Target, a DUF305 domain-containing protein from Methylobacteriaceae: MVDRGYPLRRLRVKDYNDNDVRFIRGMIPHHEMAIRMASTEIVYGSNPWAKQLALSIKAAQKAEIDQMRAWLTQRGLSESGGGHSM

Starting binder, a nanobody (VHH): DVQLVESGGGLVQPGGSLRLSCAASGDTLSIDITGWYRQAPGKQRELVATIPPLGRTDYADSVKGRFTISRDNAKNTVYLQMNSLRPEDTAVYYCNAIDVDVNGRKIDYWGQGTLVTVSS

The site is mostly helical. The binder's CDR1 lies against target S39, V43, K58 and K62, CDR2 against R36, M37, T40 and Y44, and CDR3 against I42, L55, K58 and A59. Numbering is sequential along each chain, not by an antibody scheme.

All structures and effects on binding described here come from computation, not measurement. Each mutant is made from and compared with the reference, the best design so far, which is initially the starting binder.

## Mutant 1: D32P

D32P is predicted to destabilize the complex. Binder D32, in CDR1, hydrogen-bonds to target S39 and forms a salt bridge with target K58. Proline can make neither side-chain interaction and also restricts the backbone, which may explain the loss. The mutant has no reliably modelled binding mode.

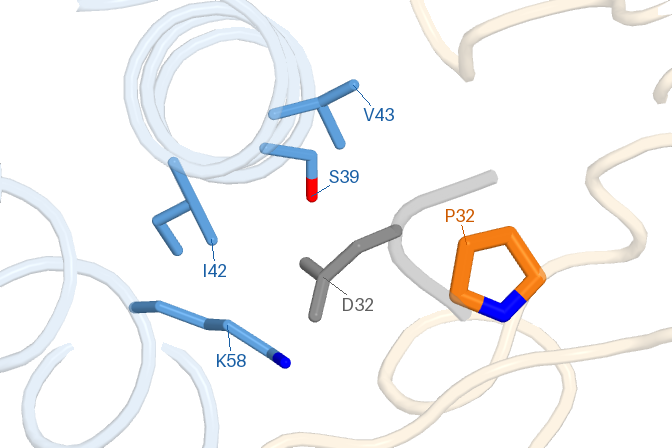
D32P overlaid on the reference pose near target S39, I42, V43 and K58, with the old side chain gray, the new one orange and target residues blue. In every panel, a dashed line is a polar contact in that particular model; a bond that most other predictions lack is treated as absent in the text.

## Mutant 2: S30G + I31L

With S30G + I31L, predicted affinity falls. In the reference CDR1, S30 hydrogen-bonds through its backbone to target K58, while I31 only grazes target S39. Glycine could keep that bond but may loosen the loop. The mutant's placement is uncertain, and neither change can be singled out.

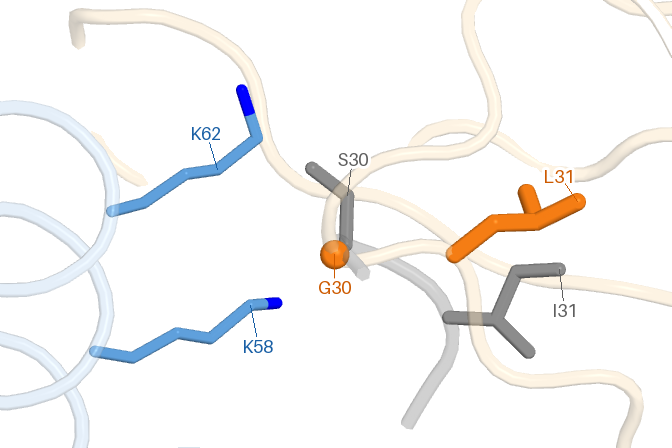
S30G + I31L overlaid on the reference pose near target K58 and K62.

## Mutant 3: L54F + V100K + D101E

L54F + V100K + D101E is predicted to be severely damaging, and no dependable pose emerges. Binder L54, in CDR2, rests against target R36 and M37. In CDR3, V100 meets target I42 and L55, and D101 is peripheral. A lysine at 100 would bring positive charge to a hydrophobic patch beside target K58, a plausible cause, though the bulkier F54 may also contribute.

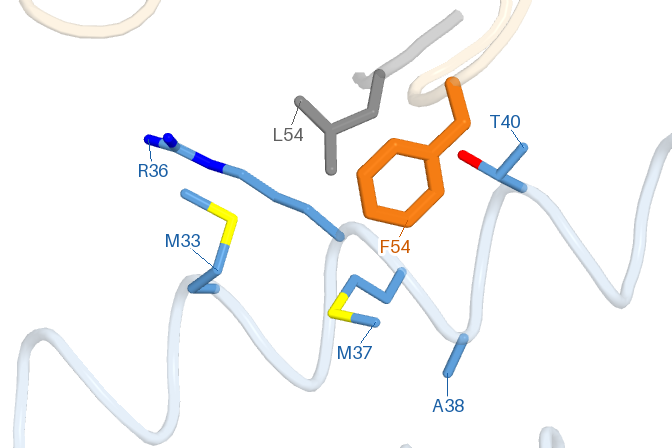
L54F overlaid on the reference pose near target R36, M37 and T40.

## Mutant 4: D27I + V100T + V102L

Predicted affinity falls sharply for D27I + V100T + V102L. The mutant cannot be placed with confidence, so any explanation rests on the old contacts. Binder I27 cannot replace the salt bridge from D27 to target K62, T100 brings a hydroxyl to the nonpolar I42 and L55 patch, and L102 adds bulk where valine meets target A59.

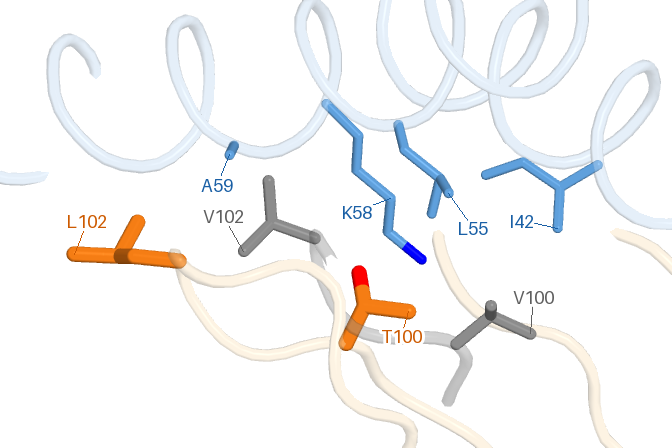
V100T + V102L beside target I42, L55, K58 and A59.

## Mutant 5: I33L

I33L is predicted to be advantageous. Both side chains at this CDR1 position lie against target V43, so the contacts do not explain the gain. Leucine, branching farther from the backbone, may simply fit this hydrophobic spot better. The mutant becomes the reference.

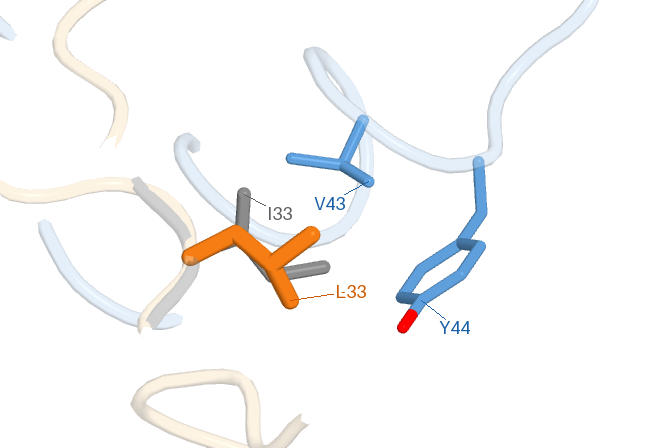
I33L beside target V43 and Y44.

## Mutant 6: S30G + P53A + R105K

S30G + P53A + R105K lowers predicted affinity. Binder G30 keeps the backbone hydrogen bond to target K58, and position 105 has no lasting contact before or after. In CDR2, P53 touches target R36 and S39, whereas alanine reaches only R36. Binder D32 also loses its packing against target K58. New contacts from binder L29 to target I35 and binder N73 to target S85 apparently do not compensate.

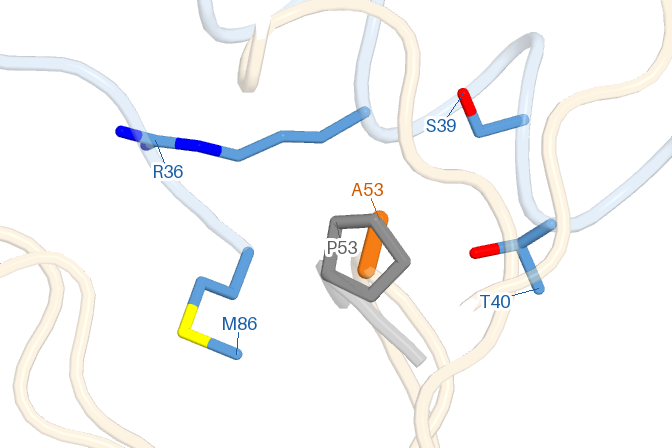
P53A beside target R36, S39, T40 and M86.

## Mutant 7: T28N + D32E + D101N

T28N + D32E + D101N is predicted to destabilize the complex greatly, leaving its geometry unresolved. Binder T28 and D101 have little or no contact with the target, so suspicion falls on D32E. Glutamate keeps the charge, but its extra methylene may carry the carboxylate out of position between target S39 and K58.

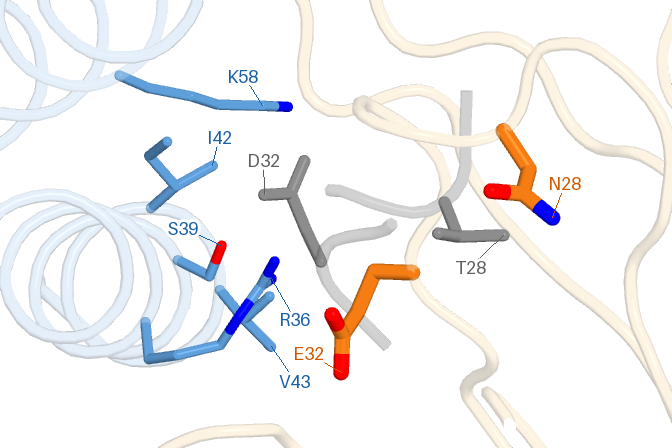
D32E + T28N overlaid on the reference pose near target S39, I42 and K58.

## Mutant 8: L54I + D99P

For L54I + D99P, the predicted loss of affinity is large. Binder D99, in CDR3, forms a salt bridge with target K58, which proline would remove while constraining the loop. Isoleucine at 54 changes the shape presented to target R36 and M37. No trustworthy pose is available, and the effects cannot be separated.

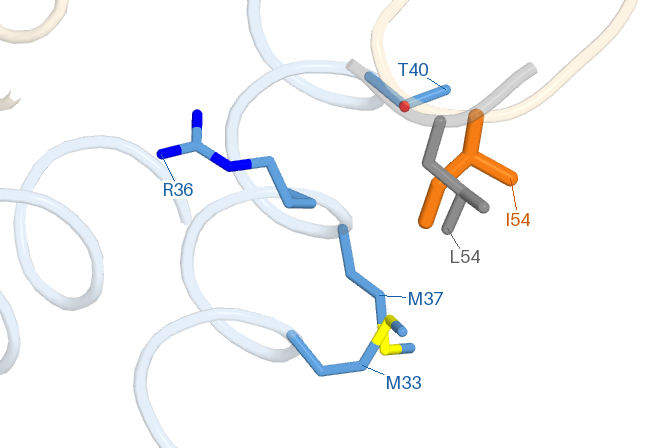
L54I overlaid on the reference pose near target R36, M37 and T40.

## Mutant 9: S30T + R56K + V100I

Predicted affinity rises with S30T + R56K + V100I. Binder T30 keeps the backbone hydrogen bond to target K58 and adds packing against target K58 and K62, plausibly through its extra methyl group. I100 retains target I42 and its own backbone bond to K58, but no longer L55. Binder K56, like the arginine, only brushes target Y44.

The pose also shifts, bringing binder A24 and T34 against target M86, and binder L29 against target I35. The gain may owe as much to this as to any one side chain. All three changes are carried forward.

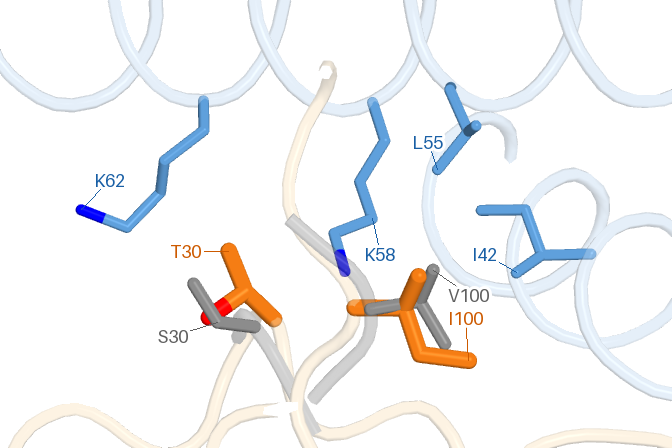
V100I + S30T beside target I42, L55, K58 and K62.

## Mutant 10: L29N + D101N + V102L

L29N + D101N + V102L is predicted to be strongly damaging. Binder L29, in CDR1, lies against target E32, I35, K62 and I65, whereas asparagine makes only glancing contacts. Position 101 stays marginal. L102 meets target L55 and A59, but the backbone hydrogen bond that V102 makes to target Q52 is gone. Binder A24 and T34 also lose target M86, and T30 its packing against K58, suggesting a disturbance across the interface.

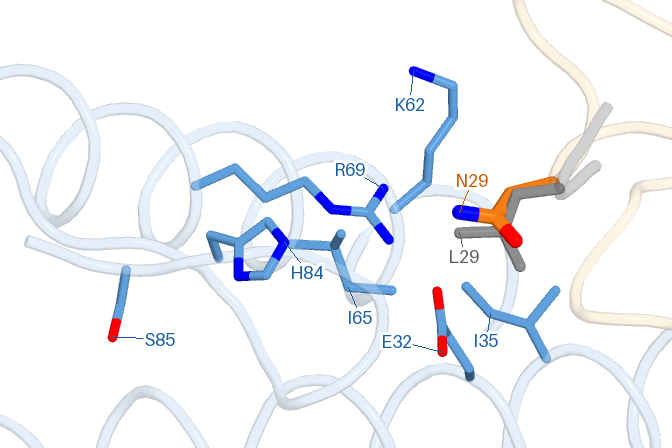
L29N beside target E32, I35, K62, I65 and R69.

## Mutant 11: L29D + T30G + D32E

Predicted affinity drops steeply with L29D + T30G + D32E, and the binder has no well-defined placement. Each CDR1 change is a possible cause. D29 would put a negative charge near target E32, G30 lacks the side chain that rests on target K58 and K62, and E32 in the binder lengthens the link to target S39 and K58.

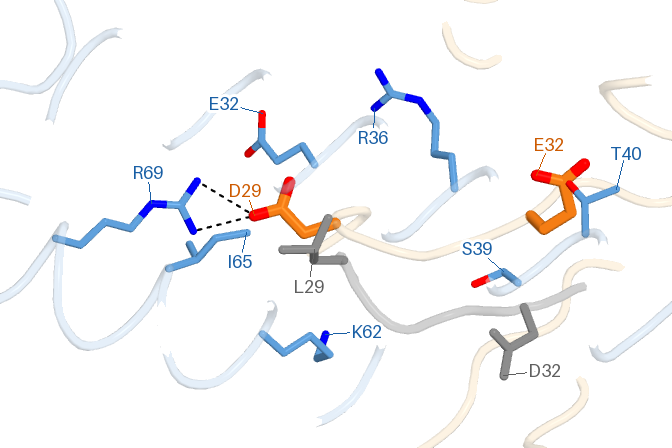
L29D + D32E near target E32, S39, K62 and I65.

## Mutant 12: P52D + D58K

P52D + D58K is predicted to stabilize the complex. In CDR2, D52 keeps proline's contact with target Y44 and adds a hydrogen bond to target T40, while the backbone of binder L54 loses its bond to T40. Binder D58 has no persistent partner, but the new lysine lies against Y44, as binder K56 now does. Lysine's long aliphatic stem suits an aromatic ring, which may account for part of the gain. This pair joins the reference.

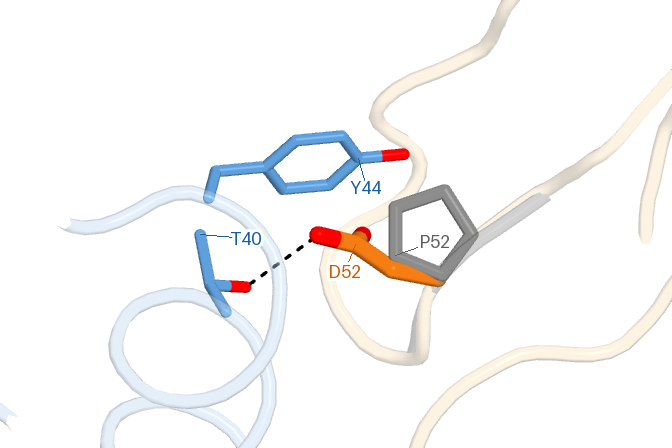
P52D beside target T40 and Y44.

## Mutant 13: D32Y + L54D

D32Y + L54D brings a large fall in predicted affinity, with no credible pose. Tyrosine at binder position 32 removes the charge paired with target K58 and may crowd target S39. Aspartate at 54 offers less nonpolar surface than leucine to target R36 and M37, though it could in principle pair with the arginine.

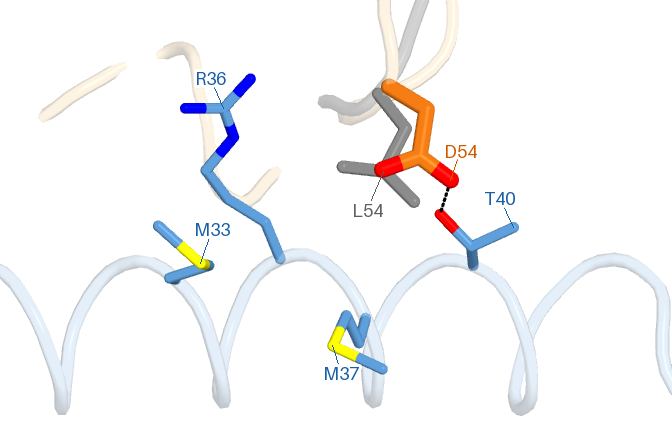
L54D beside target R36, M37 and T40.

## Mutant 14: D32Y + D101T

D32Y + D101T is predicted to destabilize the complex severely. Again the binding mode is uncertain. Binder D101 only skims target L55, so the likelier cause is the loss of D32's bonds to target S39 and K58, a change shared with mutant 13.

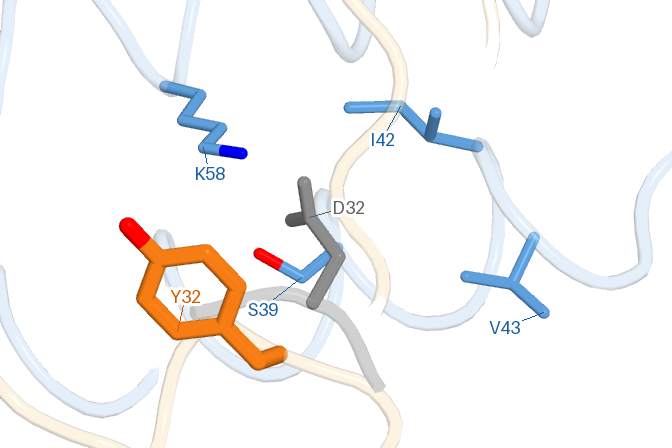
D32Y beside target S39, I42, V43 and K58.

## Mutant 15: D32Q

D32Q alone makes predicted affinity fall sharply. Glutamine still touches target S39 and K58, but the salt bridge to K58 becomes a neutral hydrogen bond and the bond to S39 disappears. Together with the glutamate mutants, this suggests that the position needs both the charge and the short reach of aspartate.

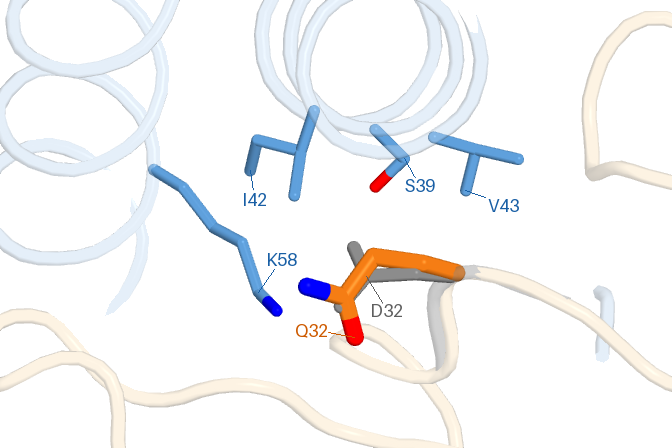
D32Q beside target S39, I42, V43 and K58.

## Mutant 16: L29T + L54Q + K106R

L29T + L54Q + K106R raises predicted affinity. Binder Q54 preserves leucine's contacts with target R36 and M37 and adds a hydrogen bond to target T40, a plausible source of the gain. T29 keeps only target K62, giving up E32, I35 and I65, so leucine's broad packing appears dispensable here. Position 106 has no stable contact with either side chain. The mutant takes over as the reference.

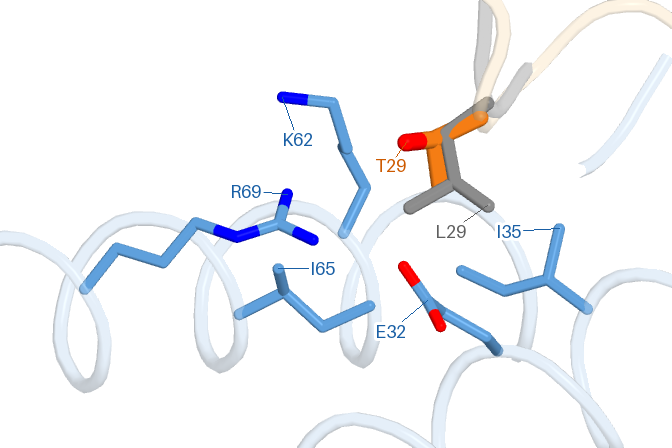
L29T beside target E32, I35, K62 and I65.

## Mutant 17: D27S + I100S

D27S + I100S is predicted to be highly damaging. Binder S27 loses the salt bridge to target K62, although it also removes a like charge near target D66. S100 keeps the backbone hydrogen bond to target K58 but no longer covers I42. Binder D32 trades packing against K58 for I42, V102 gains target A59, and framework R71 loses its hydrogen bond to the backbone of target M86. Either change could drive the loss.

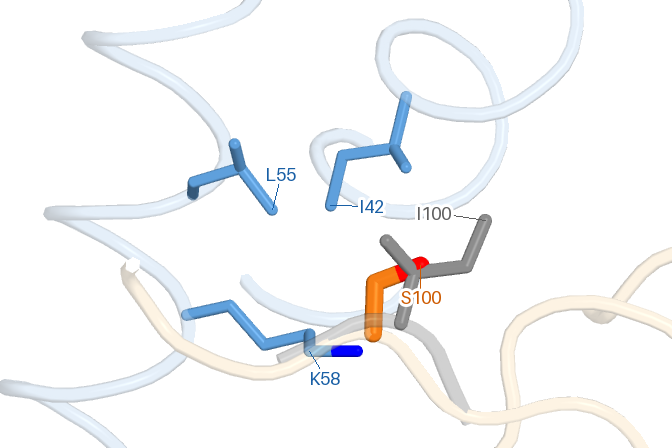
I100S beside target I42, L55 and K58.

## Mutant 18: K56Y + I100Y

K56Y + I100Y is predicted to be tolerated, with affinity about unchanged. Binder Y100 keeps both the contact with target I42 and the backbone bond to target K58, suggesting room for a ring. Y56 lies against target T40 instead of Y44, and binder V102 gains target A59. Opposing effects could be cancelling, and the reference stays as it is.

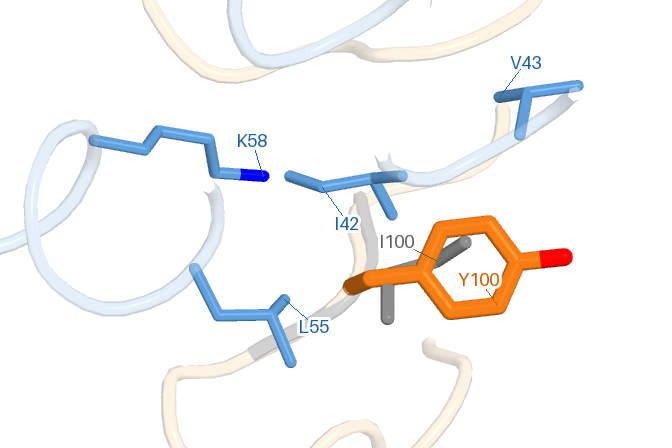
I100Y beside target I42, V43, L55 and K58.

## What the target wants

The best design overall is mutant 16, which carries L29T + S30T + I33L + P52D + L54Q + R56K + D58K + V100I + K106R. Its predicted affinity is far above that of the starting binder, and its interface is modelled with confidence.

Final sequence: DVQLVESGGGLVQPGGSLRLSCAASGDTTTIDLTGWYRQAPGKQRELVATIDPQGKTKYADSVKGRFTISRDNAKNTVYLQMNSLRPEDTAVYYCNAIDIDVNGRRIDYWGQGTLVTVSS

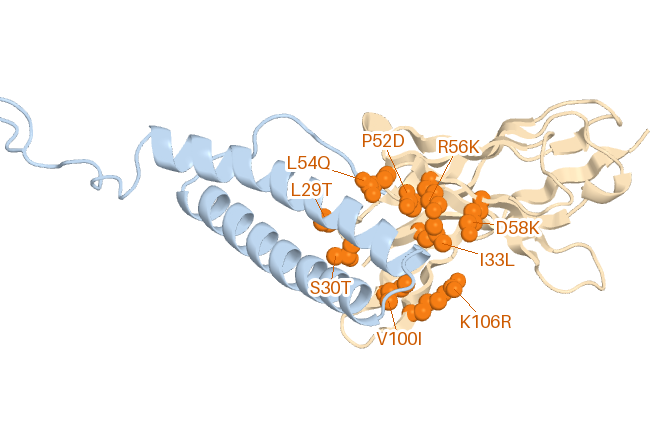
The final complex, with the target pale blue, the binder pale orange and side chains that differ from the start as orange spheres.

The predictions favor a binder organized around target K58, with salt bridges from D32 and D99 and backbone hydrogen bonds from positions 30 and 100. Aspartate at 32, which also bonds to target S39, has the clearest support, since every mutant that replaces it fares worse. Binder D27 and T30 engage target K62.

On the nonpolar surface, the predictions favor leucine at 33 against target V43 and a sizeable side chain such as isoleucine or tyrosine at 100 against target I42. In CDR2 they favor keeping P53, hydrogen-bonding groups at 52 and 54 for target T40, and lysines at 56 and 58 along target Y44. The binder's framework and CDR1 also gather around target M86, the last residue of the sequence shown.

Besides replacing D32, the changes to avoid are glycine at 30, lysine or small polar residues at 100, and loss of the acids at 27 and 99. Asparagine or aspartate at 29 and leucine at 102 are also suspect. These appear only in combination with other changes, so their individual costs remain uncertain.